# Editing an antibody Fv against Psb28

The target is the photosystem II reaction center protein Psb28 from Synechococcus sp.

Target sequence: MSKAAIQFFRGVNEPVVPDIRLTRSRDGRTGQATFRFEQPAAIAPETMGDITGMWMVDEEGEMVTREVNGKFVNGTASALEAVYSWKSEQDFERFMRFAQRYADANGLGYSQSQDSDQTEGADNQQA

Starting Fv, numbered sequentially along each chain: VH: QVQLVQSGAEVKKPGASVKVSCKASGYTFTDYFIHWVRQAPGQGLEWVGWIDPDSGRAFYAQKFRGRVTMTRDTSISTAYMELSRLRSDDTAVYYCARLITYRIDDYSPDAPWGRGTLVTVSS VL: QAVLTQPPSVSGAPGQRVTISCTGSSSYIAIPLRVHWYQQLPGTAPKLLIYENYYRASGVPDRFSGSKSGTSASLAITGLQAEDEADYYCQSADIRTDTVVFGGGTQLTVL

Predicted starting complex, target first:
């Protein structure tokens, strides 16, 4: 499926789902999305290469940010952080369409365990 | 020690207005938005709106537009919420608070709340 | 209009684990879901427990934790104690409309 995806290398989908944090400026006119990837595939030694950006790809085309930084623990890369900034309502709305499609395709922030759903139901029952 | 200190309880008749105050201390008043949240007896929390104390610009939840006015006096670090044309279903505790939102100036894990101001509207 | 849905009540015995769910209805509140949790003891103002889905506020014991999955966030309380009996609210914001949204609240009873 050519669903919404994030790529650090053109044509290679990053399988690790990031934590995404949105913020707005004080006057509300601009803002940014901060993406944090814990142990993404892109930082593996065999695929490290020169990371020069992050591409957000969906059916409408692509968006790119060049603000991508490695995060290191004891000299070893452990995370990537990328920042995408919007400067207009149109840019924000385009980004939100990508984010919705990406969330639908990848279940942003969800638990990977089906046991979590079963456990939540059991915890809320009266005994 | 960040504090939000609110004015005392009020009893009002239907049709009147009430003005609740919220005095901030322990931080720079103009650095953070002040939110107003109310809670009717036995009910949940209901957001009323916010004010930016630096600019004086305010934004109100749709339910309250036309009846609420939020203002501030930066010289005494105090925010105000005035609710007009009071009805019996406006009876509630009114809180001022700093909340966490998507806006960068509201991103503070301190998140202090005032103790609340009971407004009772009865005939 | 954005809505956060919580169960109206949950209960548990001392020492048990309970969870409270919070589900967003709008794409602008559900993506990215950023949920903050408040505890309200009877007769008091709400107090921040968890912010940004996961992080404990200062002074909050580690038996309180937060998580999220899809459009839903959860507050978990392990080692349930009598003093945990309170109302719990989730809160988020709708970035498009610049509004704040609270869940309906969950009354926790400790049996």
């Amino acid at each position: 499926m050519s669903k919404a995806a994030i790529q650090f290398f053109r044509g290679v989908n990053e399988p690790v789902v990031p934590d995404i944090r949105l913020t707005r400026s004080r006057d509300g006119r601009t803002g940014q999305a901060t993406f944090r990837f814990e142990q993404p595939a892109a930082i593996a030694p065999e695929t490290m290469g020169d990371i020069t950006g992050m591409w957000m790809v969906d059916e409408e085309g692509e968006m790119v940010t060049r603000e991508v930084n490695g995060k290191f623990v004891n000299g070893t890369a452990s995370a990537l952080e990328a920042v995408y900034s919007w400067k207009s309502e149109q840019d924000f709305e385009r980004f939100m369409r990508f984010a919705q499609r990406y969330a639908d395709a990848n279940g942003l922030g969800y638990s990977q365990s089906q046991d979590s759903d079963q456990t939540e139901g059991a915890d809320n029952q009266q005994a | 020690q960040v504090q939000l200190v609110q004015s005392g309880a009020e009893v009002k008749k239907p049709g009147a207005s009430v003005k609740v105050s919220c005095k901030a201390s322990g931080y720079t008043f103009t650095d953070y938005f002040i939110h107003w949240v109310r809670q009717a007896p036995g009910q949940g929390l209901e957001w009323v709106g916010w004010i930016d104390p630096d600019s004086g610009r305010a934004f109100y939840a749709q339910k309250f537009r036309g009846r609420v006015t939020m203002t501030r006096d930066t010289s005494i670090s105090t925010a105000y919420m005035e609710l007009s044309r009071l009805r019996s279903d406006d009876t509630a505790v009114y809180y001022c608070a700093r909340l966490i939102t998507y806006r960068i100036d509201d991103y503070s894990p301190d998140a202090p709340w005032g103790r609340g101001t009971l407004v009772t509207v009865s005939s | 209009q954005a809505v956060l849905t919580q169960p109206p009540s949950v209960s548990g015995a001392p020492g048990q684990r309970v969870t409270i769910s919070c589900t967003g209805s709008s794409s602008y509140i559900a993506i990215p879901l950023r949920v903050h949790w408040y505890q309200q003891l009877p007769g008091t103002a709400p107090k921040l427990l968890i912010y940004e889905n996961y992080y404990r506020a200062s002074g909050v014991p580690d038996r309180f934790s937060g998580s999220k999955s899809g459009t839903s966030a959860s507050l978990a309380i392990t080692g349930l104690q009598a003093e945990d009996e309170a109302d719990y609210y989730c809160q988020s914001a709708d970035i498009r409309t610049d509004t704040v949204v609270f869940g309906g609240g969950t009354q926790l009873t400790v049996l």

All structures and binding effects described here are computed, not measured.

## Step 1

The edits are D to E at VH position 54 and Y to K at VL position 54. The aspartate grazes target R26; the tyrosine has no lasting contact. For this variant, predicted affinity holds steady. The longer VH E54 forms a salt bridge with R26, without evident gain, and neither edit is kept.

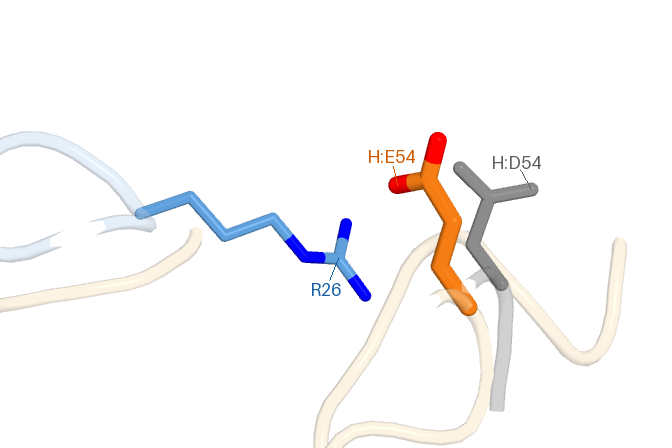
VH D to E at position 54, with the old side chain gray, the new one orange and target R26 blue. In every panel, a dashed line is a polar contact in that particular model; the text goes by what most predictions agree on, which may be fewer bonds.

## Step 2

Y to M at VH position 102 replaces a CDR-H3 ring resting against target L22. For predicted binding, the edit is harmful, and it is discarded. Methionine keeps the backbone hydrogen bond to target R24 but loses L22, suggesting that tyrosine covers this nonpolar spot better.

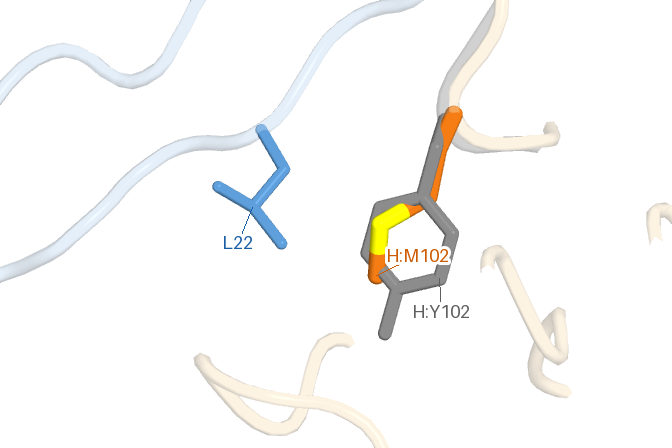
VH Y to M at position 102 near target L22, with the old binder overlaid on the new pose.

## Step 3

VH takes Y to P at position 102 and R to Y at position 103. The old tyrosine touches target L22; the arginine hydrogen-bonds to the backbone of target S25 and R26. The predicted effect is unfavorable, and both edits are dropped. VH Y103 lies against target R24, but the L22 contact and arginine's bonds vanish, and either loss could be responsible.

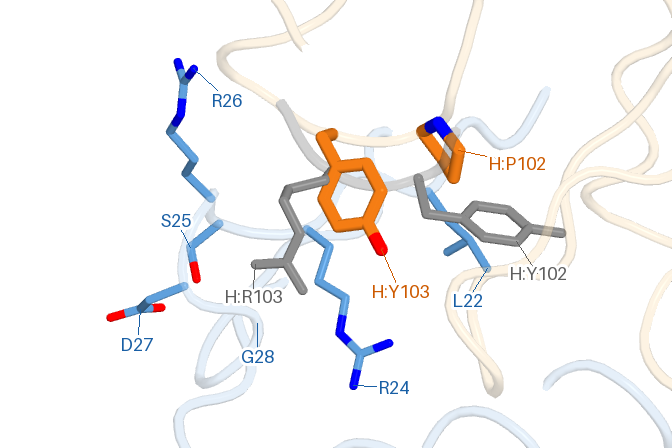
VH Y to P at position 102 and R to Y at position 103, with target L22 and R24 to G28.

## Step 4

VH takes D to E at position 54 and I to R at position 104; VL takes P to L at position 32 and A to G at position 93. Beforehand, VL P32 touches target I20, VH D54 grazes target R26, and the others lack stable contacts. Predicted binding is greatly enhanced, making this the running best.

In a shifted pose, VL L32 meets target I20, L22, M96 and A99, and its CDR-L1 neighbors gain contacts. VH E54 pairs with target R26, VH R104 bonds backbone to backbone with target R24, and VL G93 stays out of contact. Leucine plausibly fills a hydrophobic patch between strand and helix, though no single edit can be credited.

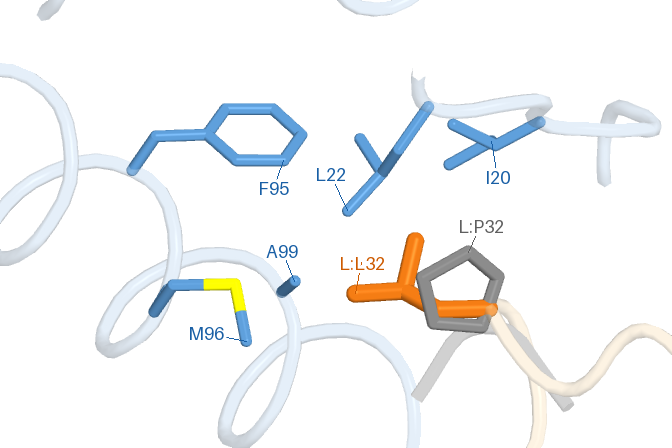
VL P to L at position 32, with target I20, L22, F95, M96 and A99.

## Step 5

E to D at VH position 54 shortens a side chain salt-bridged to target R26. Modelled affinity is little changed, and glutamate stays. Aspartate only brushes R26, so this bridge appears dispensable, consistent with step 1.

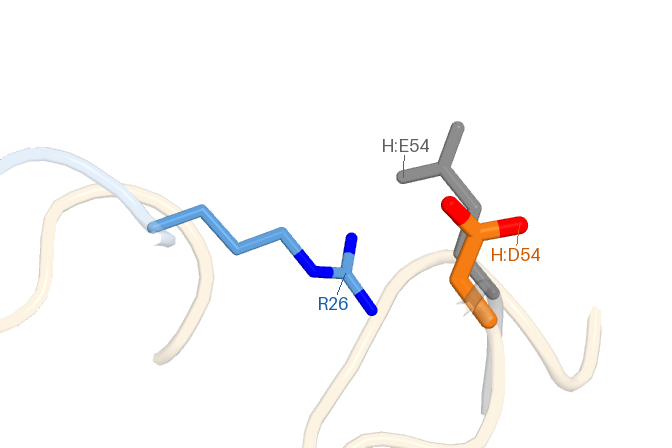
VH E to D at position 54, beside target R26.

## Step 6

A to E at VL position 30 replaces an alanine touching target L108. For predicted binding, the edit is inconsequential and is not kept. Glutamate adds hydrogen bonds to the backbone of target G109 and Y110, which may only repay the cost of shedding water.

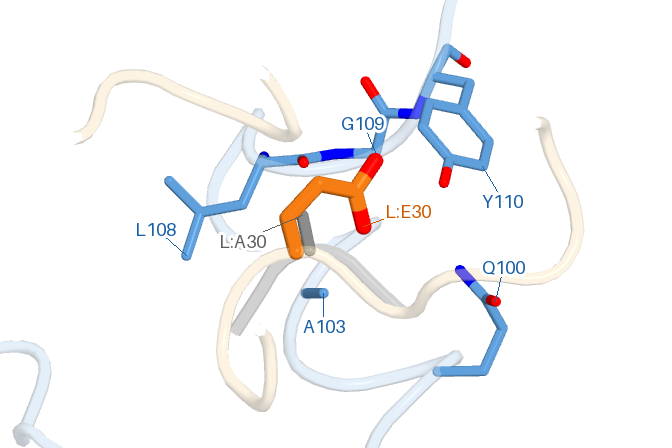
VL A to E at position 30, with target L108, G109 and Y110.

## Step 7

L to V at VL position 32 trims the residue contacting target I20, L22, M96 and A99. The computed effect is neutral, and leucine stays. Valine reaches only I20 and L22, suggesting that a smaller aliphatic group suffices.

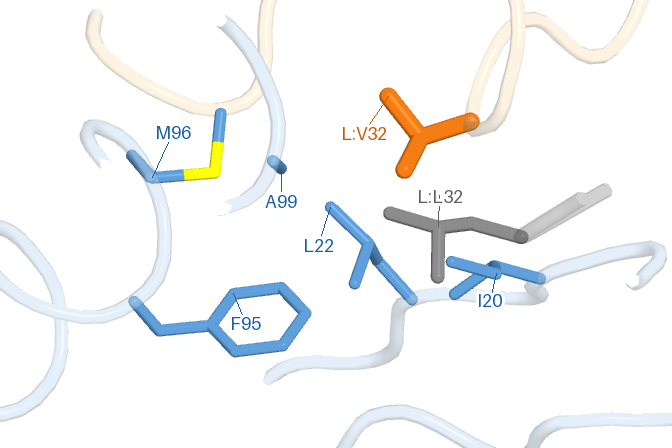
VL L to V at position 32, with target I20, L22, M96 and A99.

## Step 8

VH takes D to Q at position 105 and Y to Q at position 107; VL takes S to F at position 26 and E to S at position 52. The aspartate pairs with target R26, the serine touches target Y110, and the others graze target R21. Predicted binding is essentially unaffected, and none is kept. VL F26 spreads over target Y110 to Q112 while VH Q105 loses the salt bridge, so gains and losses may cancel.

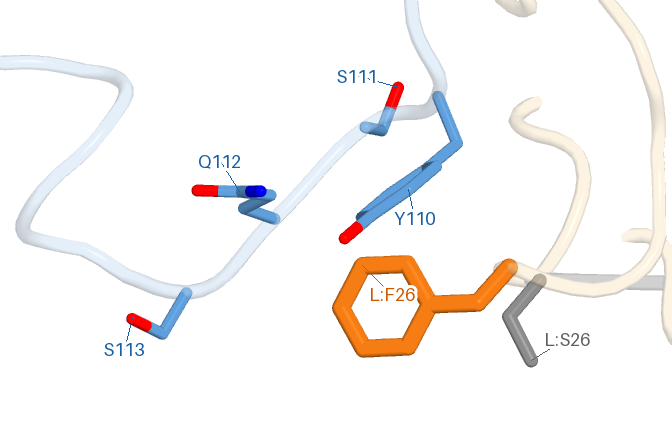
VL S to F at position 26, with target Y110 to S113.

## Step 9

The edits are R to Y at VH position 104 and L to F at VL position 32. The arginine's backbone bonds to target R24; the leucine occupies the hydrophobic patch. For this variant, predicted affinity declines sharply, and it is discarded. VH Y104 keeps the backbone bond, and VL F32 adds target F95 as the pose shifts. The ring may be too bulky, though losing arginine could also matter.

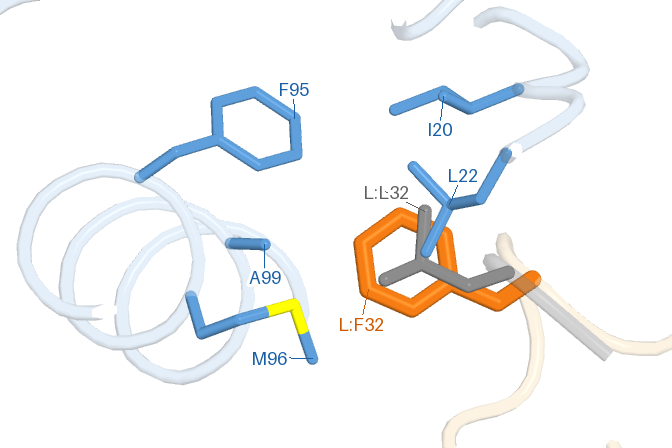
VL L to F at position 32, with target I20, L22, F95, M96 and A99.

## Step 10

VH takes R to F at position 103 and P to S at position 109. The arginine now only skims target R24 to R26; the proline has no lasting contact. For predicted binding, the pair is slightly beneficial and enters the running best. VH F103 lies against target R24, while VH S109 remains unengaged. Removing a positive charge beside target arginines may help, but the edits are not tested separately.

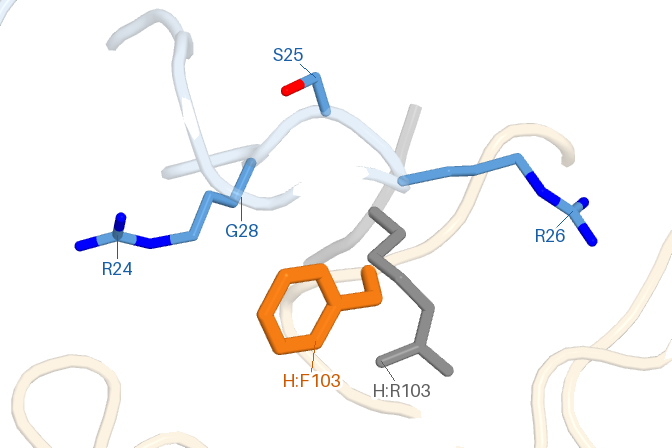
VH R to F at position 103, with target R24, S25 and R26.

## Step 11

VH takes R to H at position 57; VL takes I to T at position 29, A to Y at position 30 and L to Y at position 32. The arginine contacts target R26 and D27, while the VL residues cover the hydrophobic patch and target Q100 and L108. The predicted effect is strongly unfavorable, and all are dropped. VH H57 disengages, VL T29 loses target A99, and VL Y32 loses target I20. As in step 9, a ring at VL position 32 is a plausible but unproven cause.

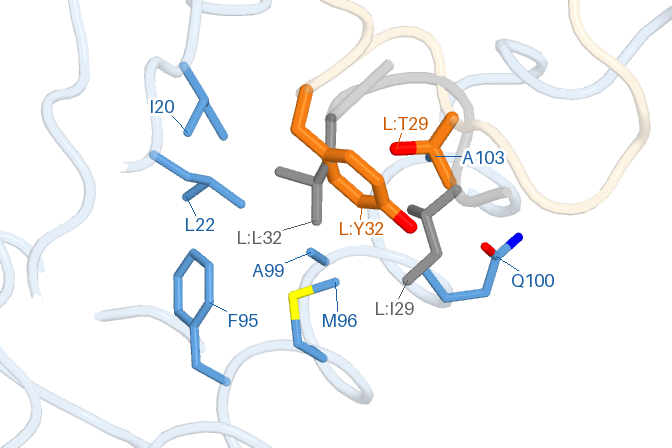
VL L to Y at position 32 and I to T at position 29, with target I20, L22, M96, A99 and Q100.

## Step 12

Here V to I at VL position 35, a site without stable target contact, is examined. Predicted binding is slightly enhanced, and the edit joins the running best. The new isoleucine also stays off the target, but VL I95 gains target W86, perhaps through an indirect adjustment of the loops.

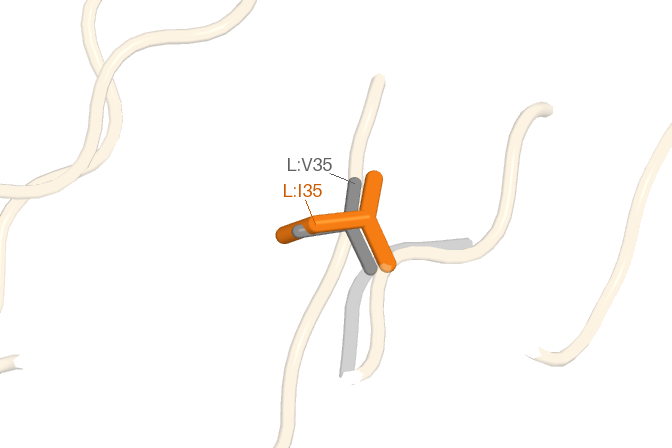
VL V to I at position 35, with no target residue near enough to draw.

## Step 13

T to Q at VH position 30 alters a residue whose backbone hydrogen-bonds to target R26. Expected affinity holds steady, and threonine stays. The bond persists, presumably because it needs no particular side chain.

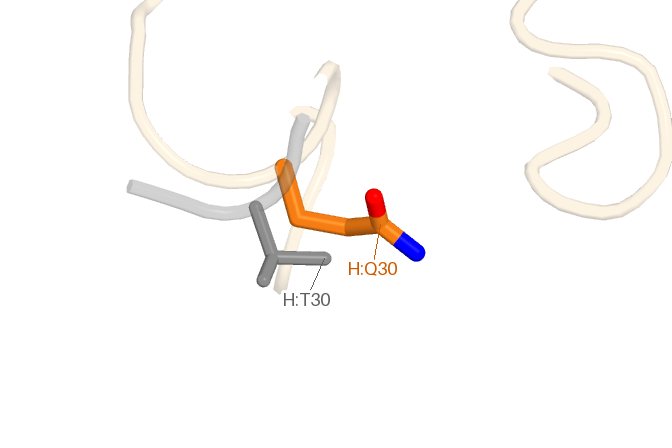
VH T to Q at position 30, with no target residue in drawing range.

## Step 14

Y to D at VH position 32 replaces a ring that grazes target R26. For modelled binding, the edit is inconsequential and is set aside. Aspartate also only grazes R26, probably too loosely for its charge to help.

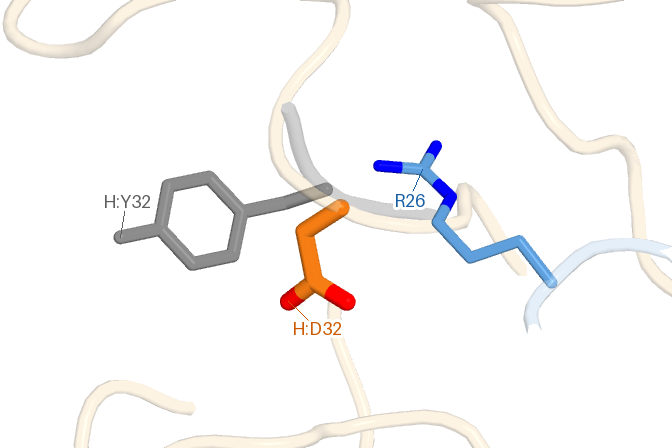
VH Y to D at position 32, near target R26.

## Step 15

The edits are R to N at VH position 57 and Y to H at VL position 54. The arginine bonds to the backbone of target R26 and touches target D27; the tyrosine is unengaged. The predicted effect is neutral, and neither is kept. Neither replacement holds a target contact, so the arginine's contacts seem expendable.

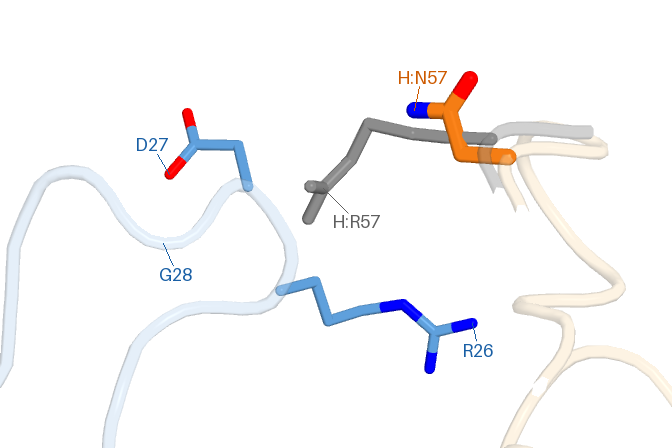
VH R to N at position 57, with target R26, D27 and G28.

## Step 16

VH takes T to Y at position 30, E to W at position 54, Y to W at position 102 and Y to E at position 107. The first two originals contact target R26, the third L22 and R24, and the fourth R21. Predicted binding is diminished, and the variant is dropped. VH W102 rests on R24 instead of L22, W54 cannot form the salt bridge, and E107 leaves R21. Losing L22 echoes steps 2 and 3, although the cause is not isolated.

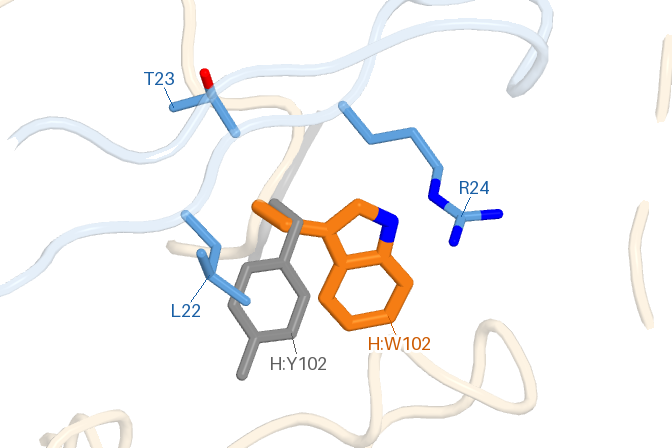
VH Y to W at position 102, with target L22, T23 and R24.

## Step 17

Y to R at VL position 54 changes a CDR-L2 residue with no lasting contact. For this variant, predicted affinity holds steady, and tyrosine stays. Arginine hydrogen-bonds to target S113 and forms a salt bridge with target D115, but lost packing elsewhere may offset these gains.

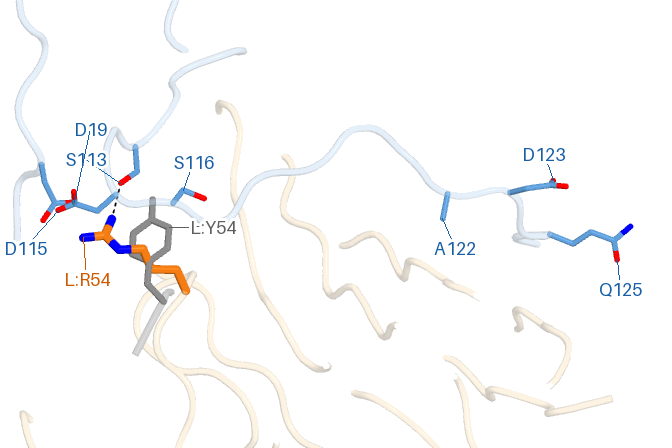
VL Y to R at position 54, with target S113, D115 and S116.

## What the target wants

The overall best comes from step 12 and is predicted to bind far better than the start, with a confidently modelled interface. It carries VH E54, F103, R104 and S109, and VL L32, I35 and G93.

Final Fv: VH: QVQLVQSGAEVKKPGASVKVSCKASGYTFTDYFIHWVRQAPGQGLEWVGWIDPESGRAFYAQKFRGRVTMTRDTSISTAYMELSRLRSDDTAVYYCARLITYFRDDYSSDAPWGRGTLVTVSS VL: QAVLTQPPSVSGAPGQRVTISCTGSSSYIAILLRIHWYQQLPGTAPKLLIYENYYRASGVPDRFSGSKSGTSASLAITGLQAEDEADYYCQSGDIRTDTVVFGGGTQLTVL

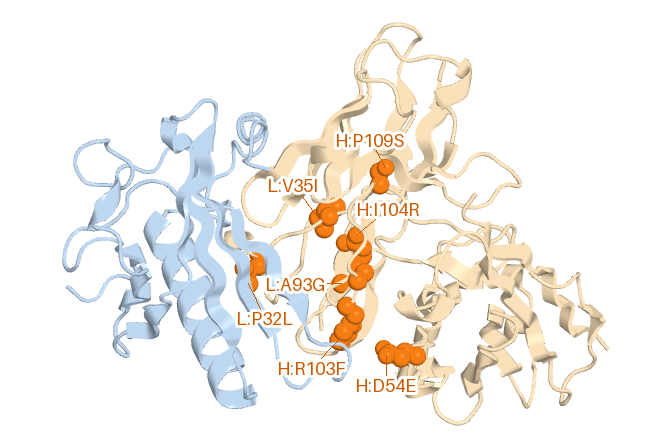
The final complex, with the target pale blue, the binder pale orange and side chains that differ from the start as orange spheres.

The predictions favor aliphatic side chains on the target's hydrophobic face: leucine or valine at VL position 32, against target I20 and L22, supported by VL I29, I31 and I95. Along the target strand from L22 to R24, they favor tyrosine at VH position 102 and, more tentatively, phenylalanine at VH position 103.

Complementary charges surround this core in the model. VH D52 and E54 meet target R26, while VL R34, R96 and D98 meet target D19, E93 and R24, respectively. Of these, only VH position 54 is varied, and either acid serves.

The predictions argue against rings at VL position 32 and against replacing VH Y102, although most of that evidence comes from combined edits. Extra polar contacts at the rim bring little predicted benefit.